Side-chain changes in a nanobody modeled against a Ruminococcus DUF1492 protein

The surface covered by the binder, a nanobody (VHH), was a largely helical face of a DUF1492 domain-containing protein from Ruminococcus, together with adjoining loops. It presented a mixture of nonpolar, polar and charged side chains. All structures and effects on binding were computed, and none was tested by experiment.

Target sequence: MQQNSQSGQYYADYLSCISDPHIYAVMKCIYVQKLTQEQTAEQLCISPSTVYRVHKVGCRTINEIIQGGVQNGK

Starting nanobody: QVQLVESGGGLVQAGGSLRLSCAASGSTSSISFMGWYRQAPGKQRDFLAVINRAGRTFYADSVKGRFTISRDNAKNTAYLQMNSLKVEDTAVYYCAASFLDTGEKTYWGQGTQVTVSS

Here is the predicted structure of the unmutated complex.
């Protein structure tokens, strides 16, 4: 019986906030289907380097959402 | 920039079928993925299916085997064939497109209503 790690459950919980279908597909493969990056590349028919890049963007996107809304950036 | 227009929605009885279309216009040459999402009242937007330029597809488990995404690259159009429709499939269905460059804006259509009656 598999258990989600805290970090895996965390990203899975926020997938609905991703509105880019490329990023969504990659992040769902990794965090919901628990595929490796190589397995994700094969399933989506894209290069492993594309998966790596898109995964980084997806994590950054979710982290920004978690840290909250509009910042009065200085 | 890209504009997406969905069509083909409507009222259908449970067990029936509908085919949705999503026509892309504008600067379409860099579209990488086209996808379908849906949103029922009071719920989050759900992923349904995606197709890339090579024709590779990925489906949400809830629709696998019932829905089929396809793409006509010459017309820059994606289709969603929905079979064996259930009342719980009632929602607004949205087309989305993303580019090869993940820094690009995701483009969305205005949505098309699908209502499944028992």
């Amino acid at each position: 019986m598999q258990q989600n790690s805290q970090s895996g459950q965390y990203y899975a919980d926020y997938l609905s906030c991703i509105s880019d279908p490329h990023i969504y597909a990659v992040m769902k493969c990794i965090y919901v289907q628990k595929l490796t990056q190589e397995q994700t590349a094969e399933q989506l028919c894209i290069s492993p380097s594309t998966v790596y890049r898109v995964h980084k963007v997806g994590c950054r996107t979710i982290n920004e959402i978690i840290q909250g809304g509009v910042q009065n950036g200085k | 920039q890209v504009q997406l227009v969905e069509s083909g929605g409507g009222l259908v009885q449970a067990g029936g079928s509908l085919r949705l279309s999503c026509a892309a216009s504008g600067s379409t040459s860099s579209i990488s993925f086209m996808g379908w999402y849906r949103q029922a009242p009071g719920k989050q937007r759900d992923f349904l299916a995606v197709i890339n330029r090579a024709g590779r597809t990925f489906y949400a488990d809830s629709v696998k085997g019932r829905f089929t995404i396809s793409r006509d690259n010459a017309k820059n159009t994606a289709y969603l064939q929905m079979n064996s429709l259930k009342v719980e499939d009632t929602a607004v269905y949205y087309c989305a497109a993303s580019f090869l460059d993940t820094g690009e804006k995701t483009y969305w259509g205005q949505g098309t209503q699908v209502t499944v009656s028992s």

Residues were numbered sequentially along each chain, not by an antibody scheme. Each mutant was made from, and compared with, the best design so far. This was initially the starting nanobody, which had no reliable modeled position on the target.

F58V, in CDR2, was predicted to strengthen binding greatly. The nanobody now settled into a defined position, with V58 against target A25 and K28. A compact branched side chain probably fitted beside the alanine and the aliphatic stem of the lysine more easily than a phenyl ring. The change was kept.

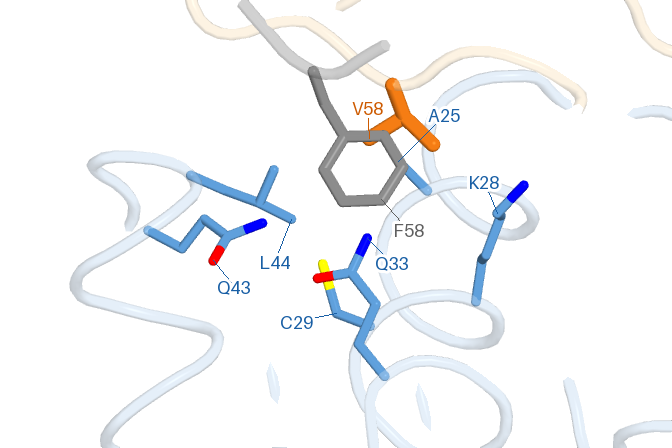
F58V near target A25, K28 and L44, with the old side chain in gray, the new one in orange and target residues in blue. These views use one predicted model apiece and draw its polar contacts as dashes; the text counts only contacts that most of the models share.

N52P+K105A scored far below the best design so far, and its placement became uncertain. In CDR2, N52 had hydrogen-bonded to the backbone of target L44, whereas K105 in CDR3 had only grazed target D20. Proline cannot donate such a bond and also restricts the backbone, a plausible cause, although neither change was examined alone.

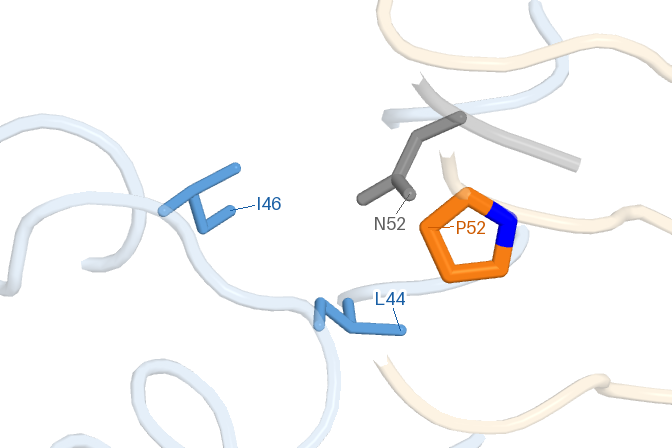
N52P with target L44 and I46.

F33Y+D101E was inferior by the score. In CDR1, tyrosine retained the packing of F33 against target P21, H22 and A25. In CDR3, the backbone hydrogen bond from D101 to target H22 gave way to a salt bridge between E101 and target R53, and the backbone of binder F99 bonded to H22 instead. These exchanges did not clearly account for the decline.

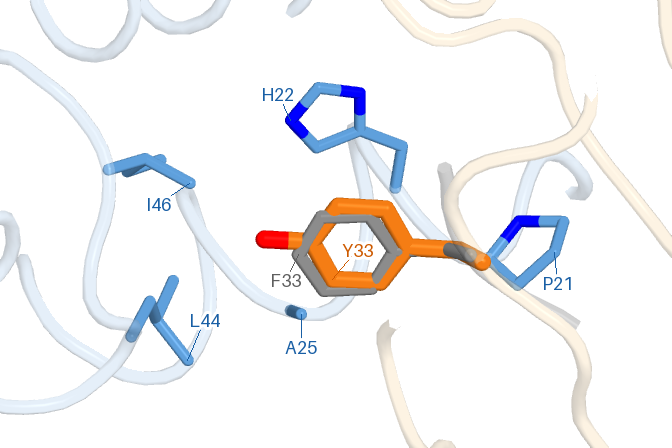
F33Y with target P21, H22 and A25.

V58Q was expected to reduce affinity sharply. Glutamine still touched target A25 and hydrogen-bonded to its backbone, but no longer packed against target K28. Binder D61 lost its salt bridge to K28, and binder R56 its packing on target Q43, while binder Q44 gained a hydrogen bond to target S16. The new polar contacts seemed a poor substitute for a nonpolar fit at position 58.

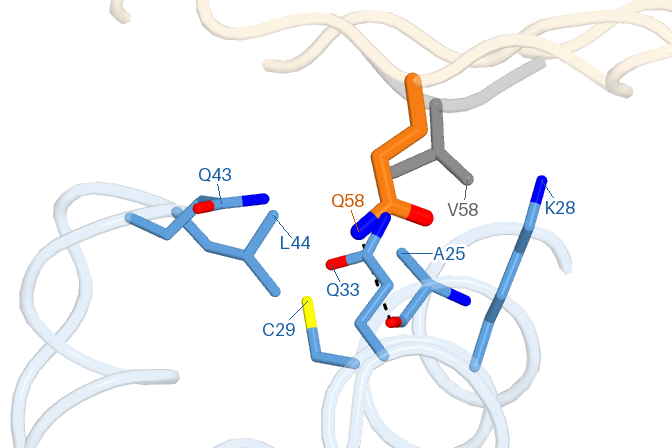
V58Q with target A25, K28 and Q43.

S32L+Y59R+D101E was predicted to weaken binding severely, and no dependable complex emerged. Previously, S32 in CDR1 had brushed target H22, while the backbones of Y59 in CDR2 and D101 had hydrogen-bonded to target K28 and H22, respectively. Arginine near K28 may have been repelled, but the effects of the changes could not be separated.

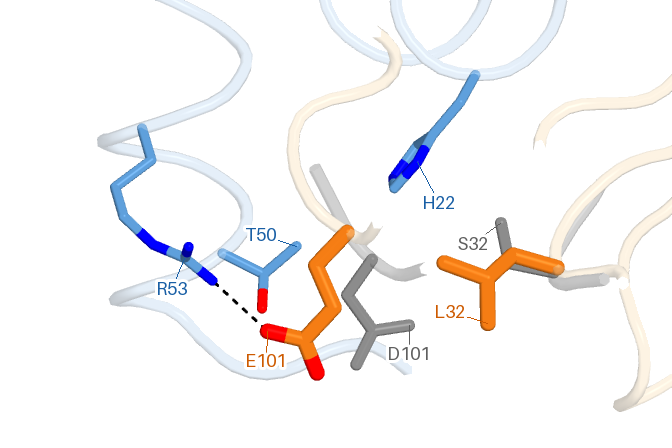
D101E and S32L with target H22, T50 and R53.

The score of F33Y+L100I+G103E fell below that of the best design so far. Y33 packed on target P21 and H22 but lost A25. In CDR3, I100 skimmed H22 as leucine had, and S98 gained contact with P21. G103 had lain lightly against target D20, H22 and I23, whereas E103 found no lasting partner. A carboxylate near D20 might have been unfavorable, though any of the changes could have contributed.

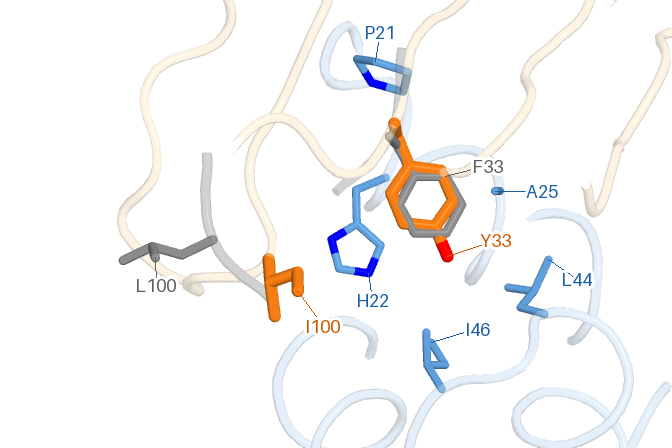
F33Y and L100I with target P21, H22 and A25.

S98A was markedly inferior by the score. The serine had hydrogen-bonded to target D20 and to the backbone of target H22; alanine, lacking the hydroxyl, merely packed on target P21. The backbones of binder F99 and L100 bonded to H22 and L100 reached target T50, but binder F33 lost P21 and A25. The hydroxyl therefore appeared to hold CDR3 in an arrangement that the substitute contacts could not match.

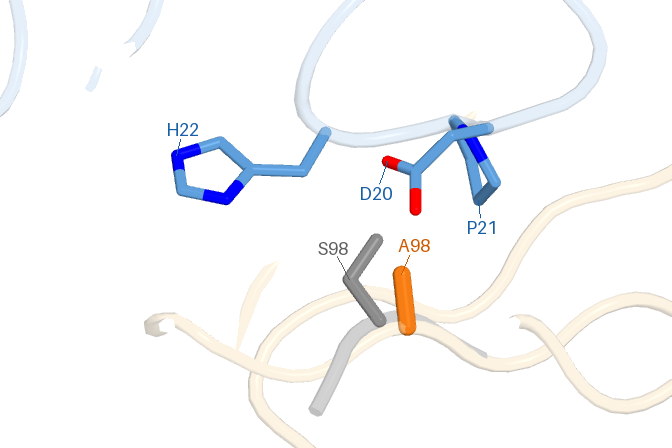
S98A with target D20, P21 and H22.

D101F was expected to reduce affinity. The backbone hydrogen bond to target H22 disappeared and the ring made only glancing contact with target R53, although binder S98 gained packing on target P21. An aromatic group apparently offered little here in exchange for an acid near the arginine.

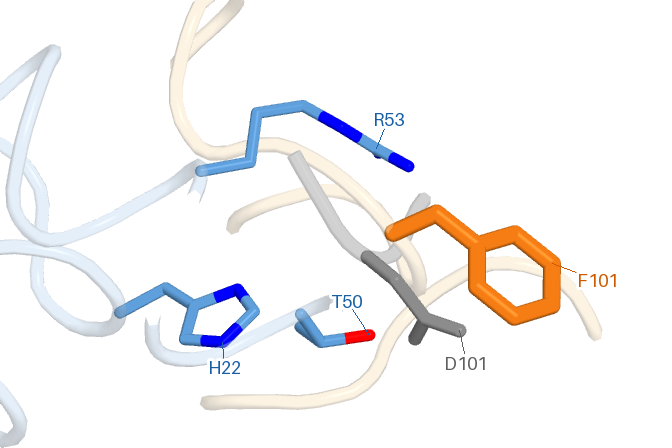
D101F with target H22, T50 and R53.

D101A also scored below the best design so far. Alanine made no persistent contact with the target, so bulk alone could not explain the result with phenylalanine. Every replacement tried at 101 had lacked the backbone bond to target H22, suggesting that aspartate helped to shape this part of the loop.

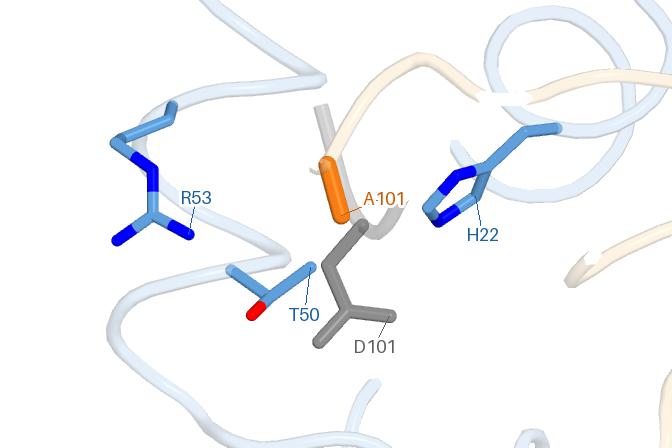
D101A with target H22, T50 and R53.

For V58D, binding was predicted to weaken greatly, and the nanobody could no longer be placed with confidence. Valine had packed on target A25 and K28. Although aspartate might in principle pair with the lysine, the cost of stripping water from a charge beside A25 probably outweighed any attraction.

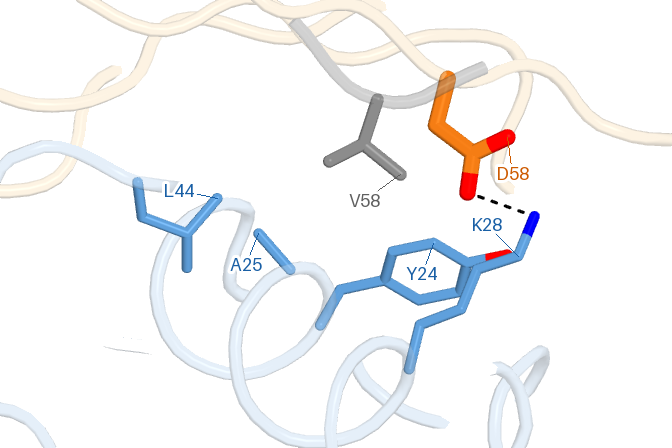
V58D with target Y24, A25 and K28.

F33N proved far inferior by the score and likewise gave no trustworthy complex. The phenyl ring had covered target P21, H22 and A25. A small polar amide presumably could not supply the broad nonpolar face suited to the proline and histidine rings.

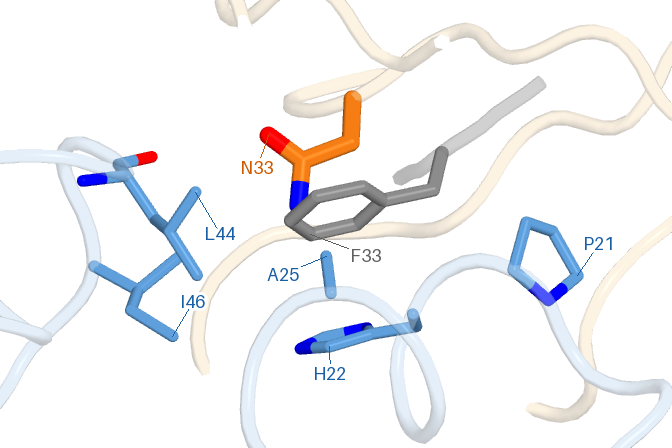
F33N with target P21, H22 and A25.

V50Y, in CDR2, was expected to enhance affinity. Valine had reached only target P21, whereas tyrosine packed on P21, H22 and A25 and hydrogen-bonded to H22. Binder Q44 also bonded to target S16. Binder F33 gave up A25, and binder S98 lost its bond to the H22 backbone, but fuller coverage of this helix seemed to outweigh those losses. The change was carried forward.

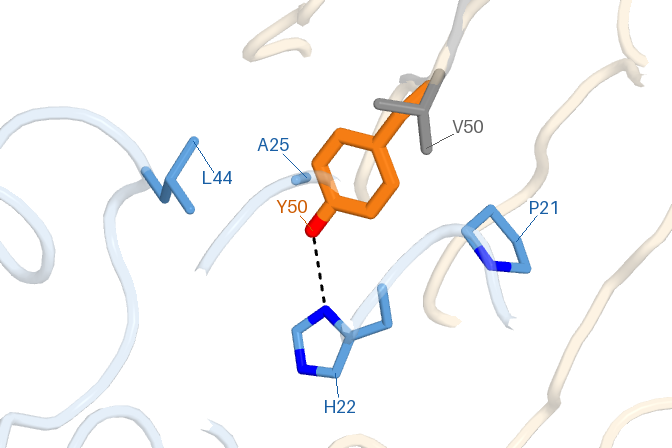
V50Y with target P21, H22 and A25.

F33Q+N52F+R56M scored far below the best design so far, with no settled position on the target. F33 had packed on target P21 and H22, and N52 had bonded to the backbone of target L44. In CDR2, R56 had hydrogen-bonded to the backbones of target E42 and Q43 while lying against L44 and C45. The mutant removed both a ring from a packing site and polar groups from backbone partners, so no single cause could be assigned.

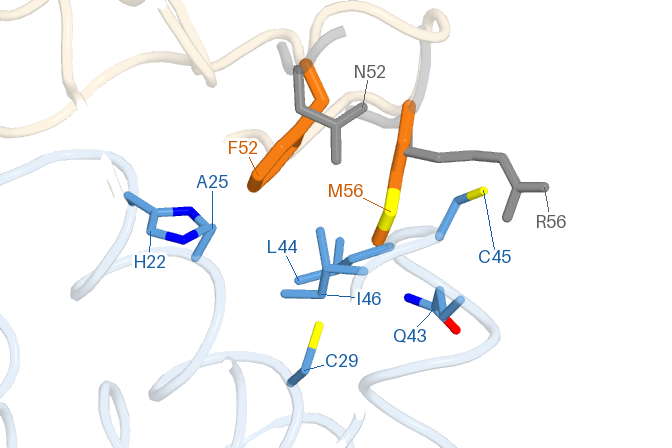
R56M and N52F, laid onto the earlier design's pose, with target Q43, L44 and C45.

I31V+R53S was predicted to strengthen binding. Neither binder position, 31 in CDR1 or 53 in CDR2, contacted the target consistently before or afterward, so the contacts did not explain the gain. Both changes were retained.

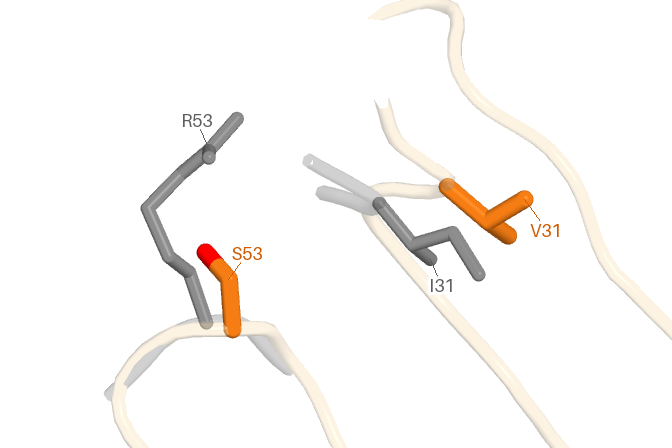
I31V and R53S, with no target residue close enough to be drawn.

V58I+F99E+K105G was superior by the score. Isoleucine kept target A25 and K28 and, with its extra carbon, also reached target L44. In CDR3, position 99 remained without a stable partner, and G105 grazed target D20 as lysine had. Binder S98 recovered its bond to the H22 backbone and binder E104 formed a salt bridge with target R60, while binder Y50 lost its hydrogen bond to H22. Better packing and a more acidic CDR3 near the target arginines may both have helped, but neither was isolated. All three changes were kept.

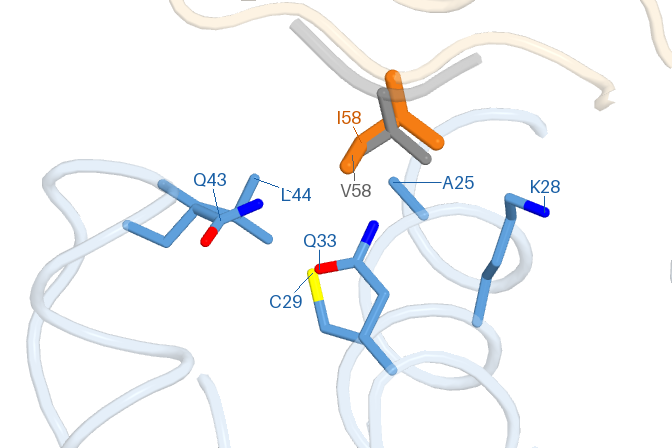
V58I with target A25, K28 and L44.

With F33A+G103P, affinity was expected to fall steeply. A33 still touched target H22, as phenylalanine had, and P103 exchanged the light contacts of glycine for packing on target I23 and V57. However, binder D101 lost its backbone bond to H22, and binder E104 lost both its packing on V57 and its salt bridge to target R60. Proline may have distorted CDR3, although removal of the ring at 33 could also have been responsible.

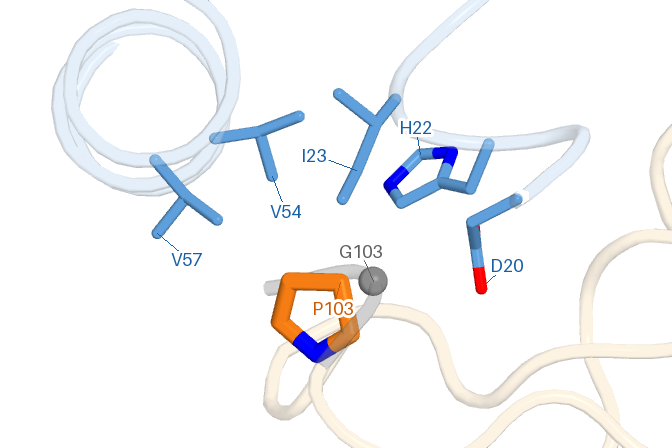
G103P with target H22, I23 and V57.

F33W+S98N+G103R scored far below the best design so far. Tryptophan extended the contact at 33 from target H22 to D20 and P21, but N98 lost the serine's bonds to D20 and H22, and R103 had no steady partner. Binder D101 lost a salt bridge with target R53, and binder E104 left target V57. Binder Y37 shifted its backbone partner from target S19 to I18, while binder F47 gained packing on P21 and binder Y50 a bond to H22. Loss of the serine hydroxyl was a likely contributor, given S98A, though the other changes may have mattered too.

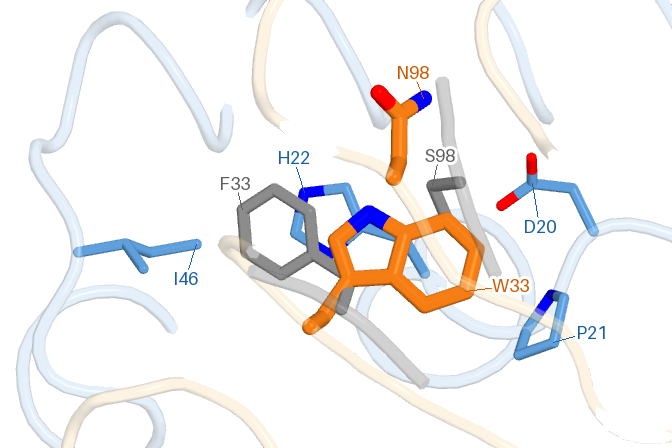
F33W and S98N with target D20, P21 and H22.

The best design overall carried I31V+V50Y+R53S+F58I+F99E+K105G. It was predicted to bind far more strongly than the starting nanobody, and its interface was modeled with confidence.

Final nanobody: QVQLVESGGGLVQAGGSLRLSCAASGSTSSVSFMGWYRQAPGKQRDFLAYINSAGRTIYADSVKGRFTISRDNAKNTAYLQMNSLKVEDTAVYYCAASELDTGEGTYWGQGTQVTVSS

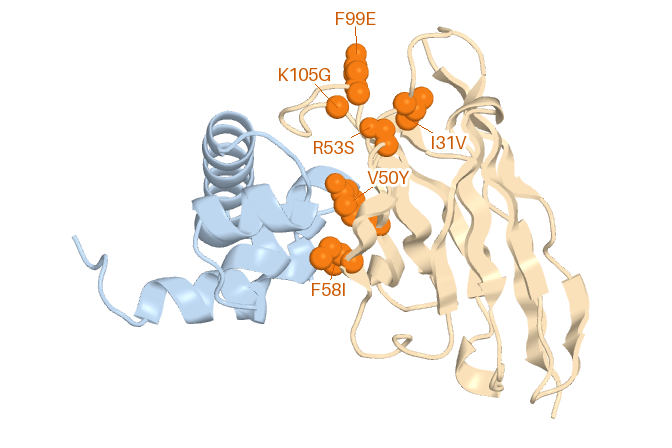
The final complex, with the target in pale blue, the binder in pale orange and side chains that differ from the start as orange spheres.

The predictions favored nonpolar coverage of target P21, H22, A25 and K28, with tyrosine at binder position 50, phenylalanine at 33, and valine or isoleucine at 58. Around this patch they favored polar partners: binder S98 for target D20 and the H22 backbone, D101 for H22 and target R53, and N52 and R56 for the target backbone from E42 to L44, although the last pair was altered only in combinations. In the final model, binder D61 and E104 also paired with target K28 and R60, and framework residues Y37, F47 and W108 covered target S19, P21 and Y24.

The predictions disfavored an aromatic, amide or acidic side chain at binder position 58, asparagine at 33, loss of the hydroxyl at 98, and nonpolar replacements for D101. Every mutant replacing binder G103 also scored lower, though always alongside other changes. New hydrogen bonds or salt bridges were not enough to raise predicted affinity when they came at the expense of the established fit.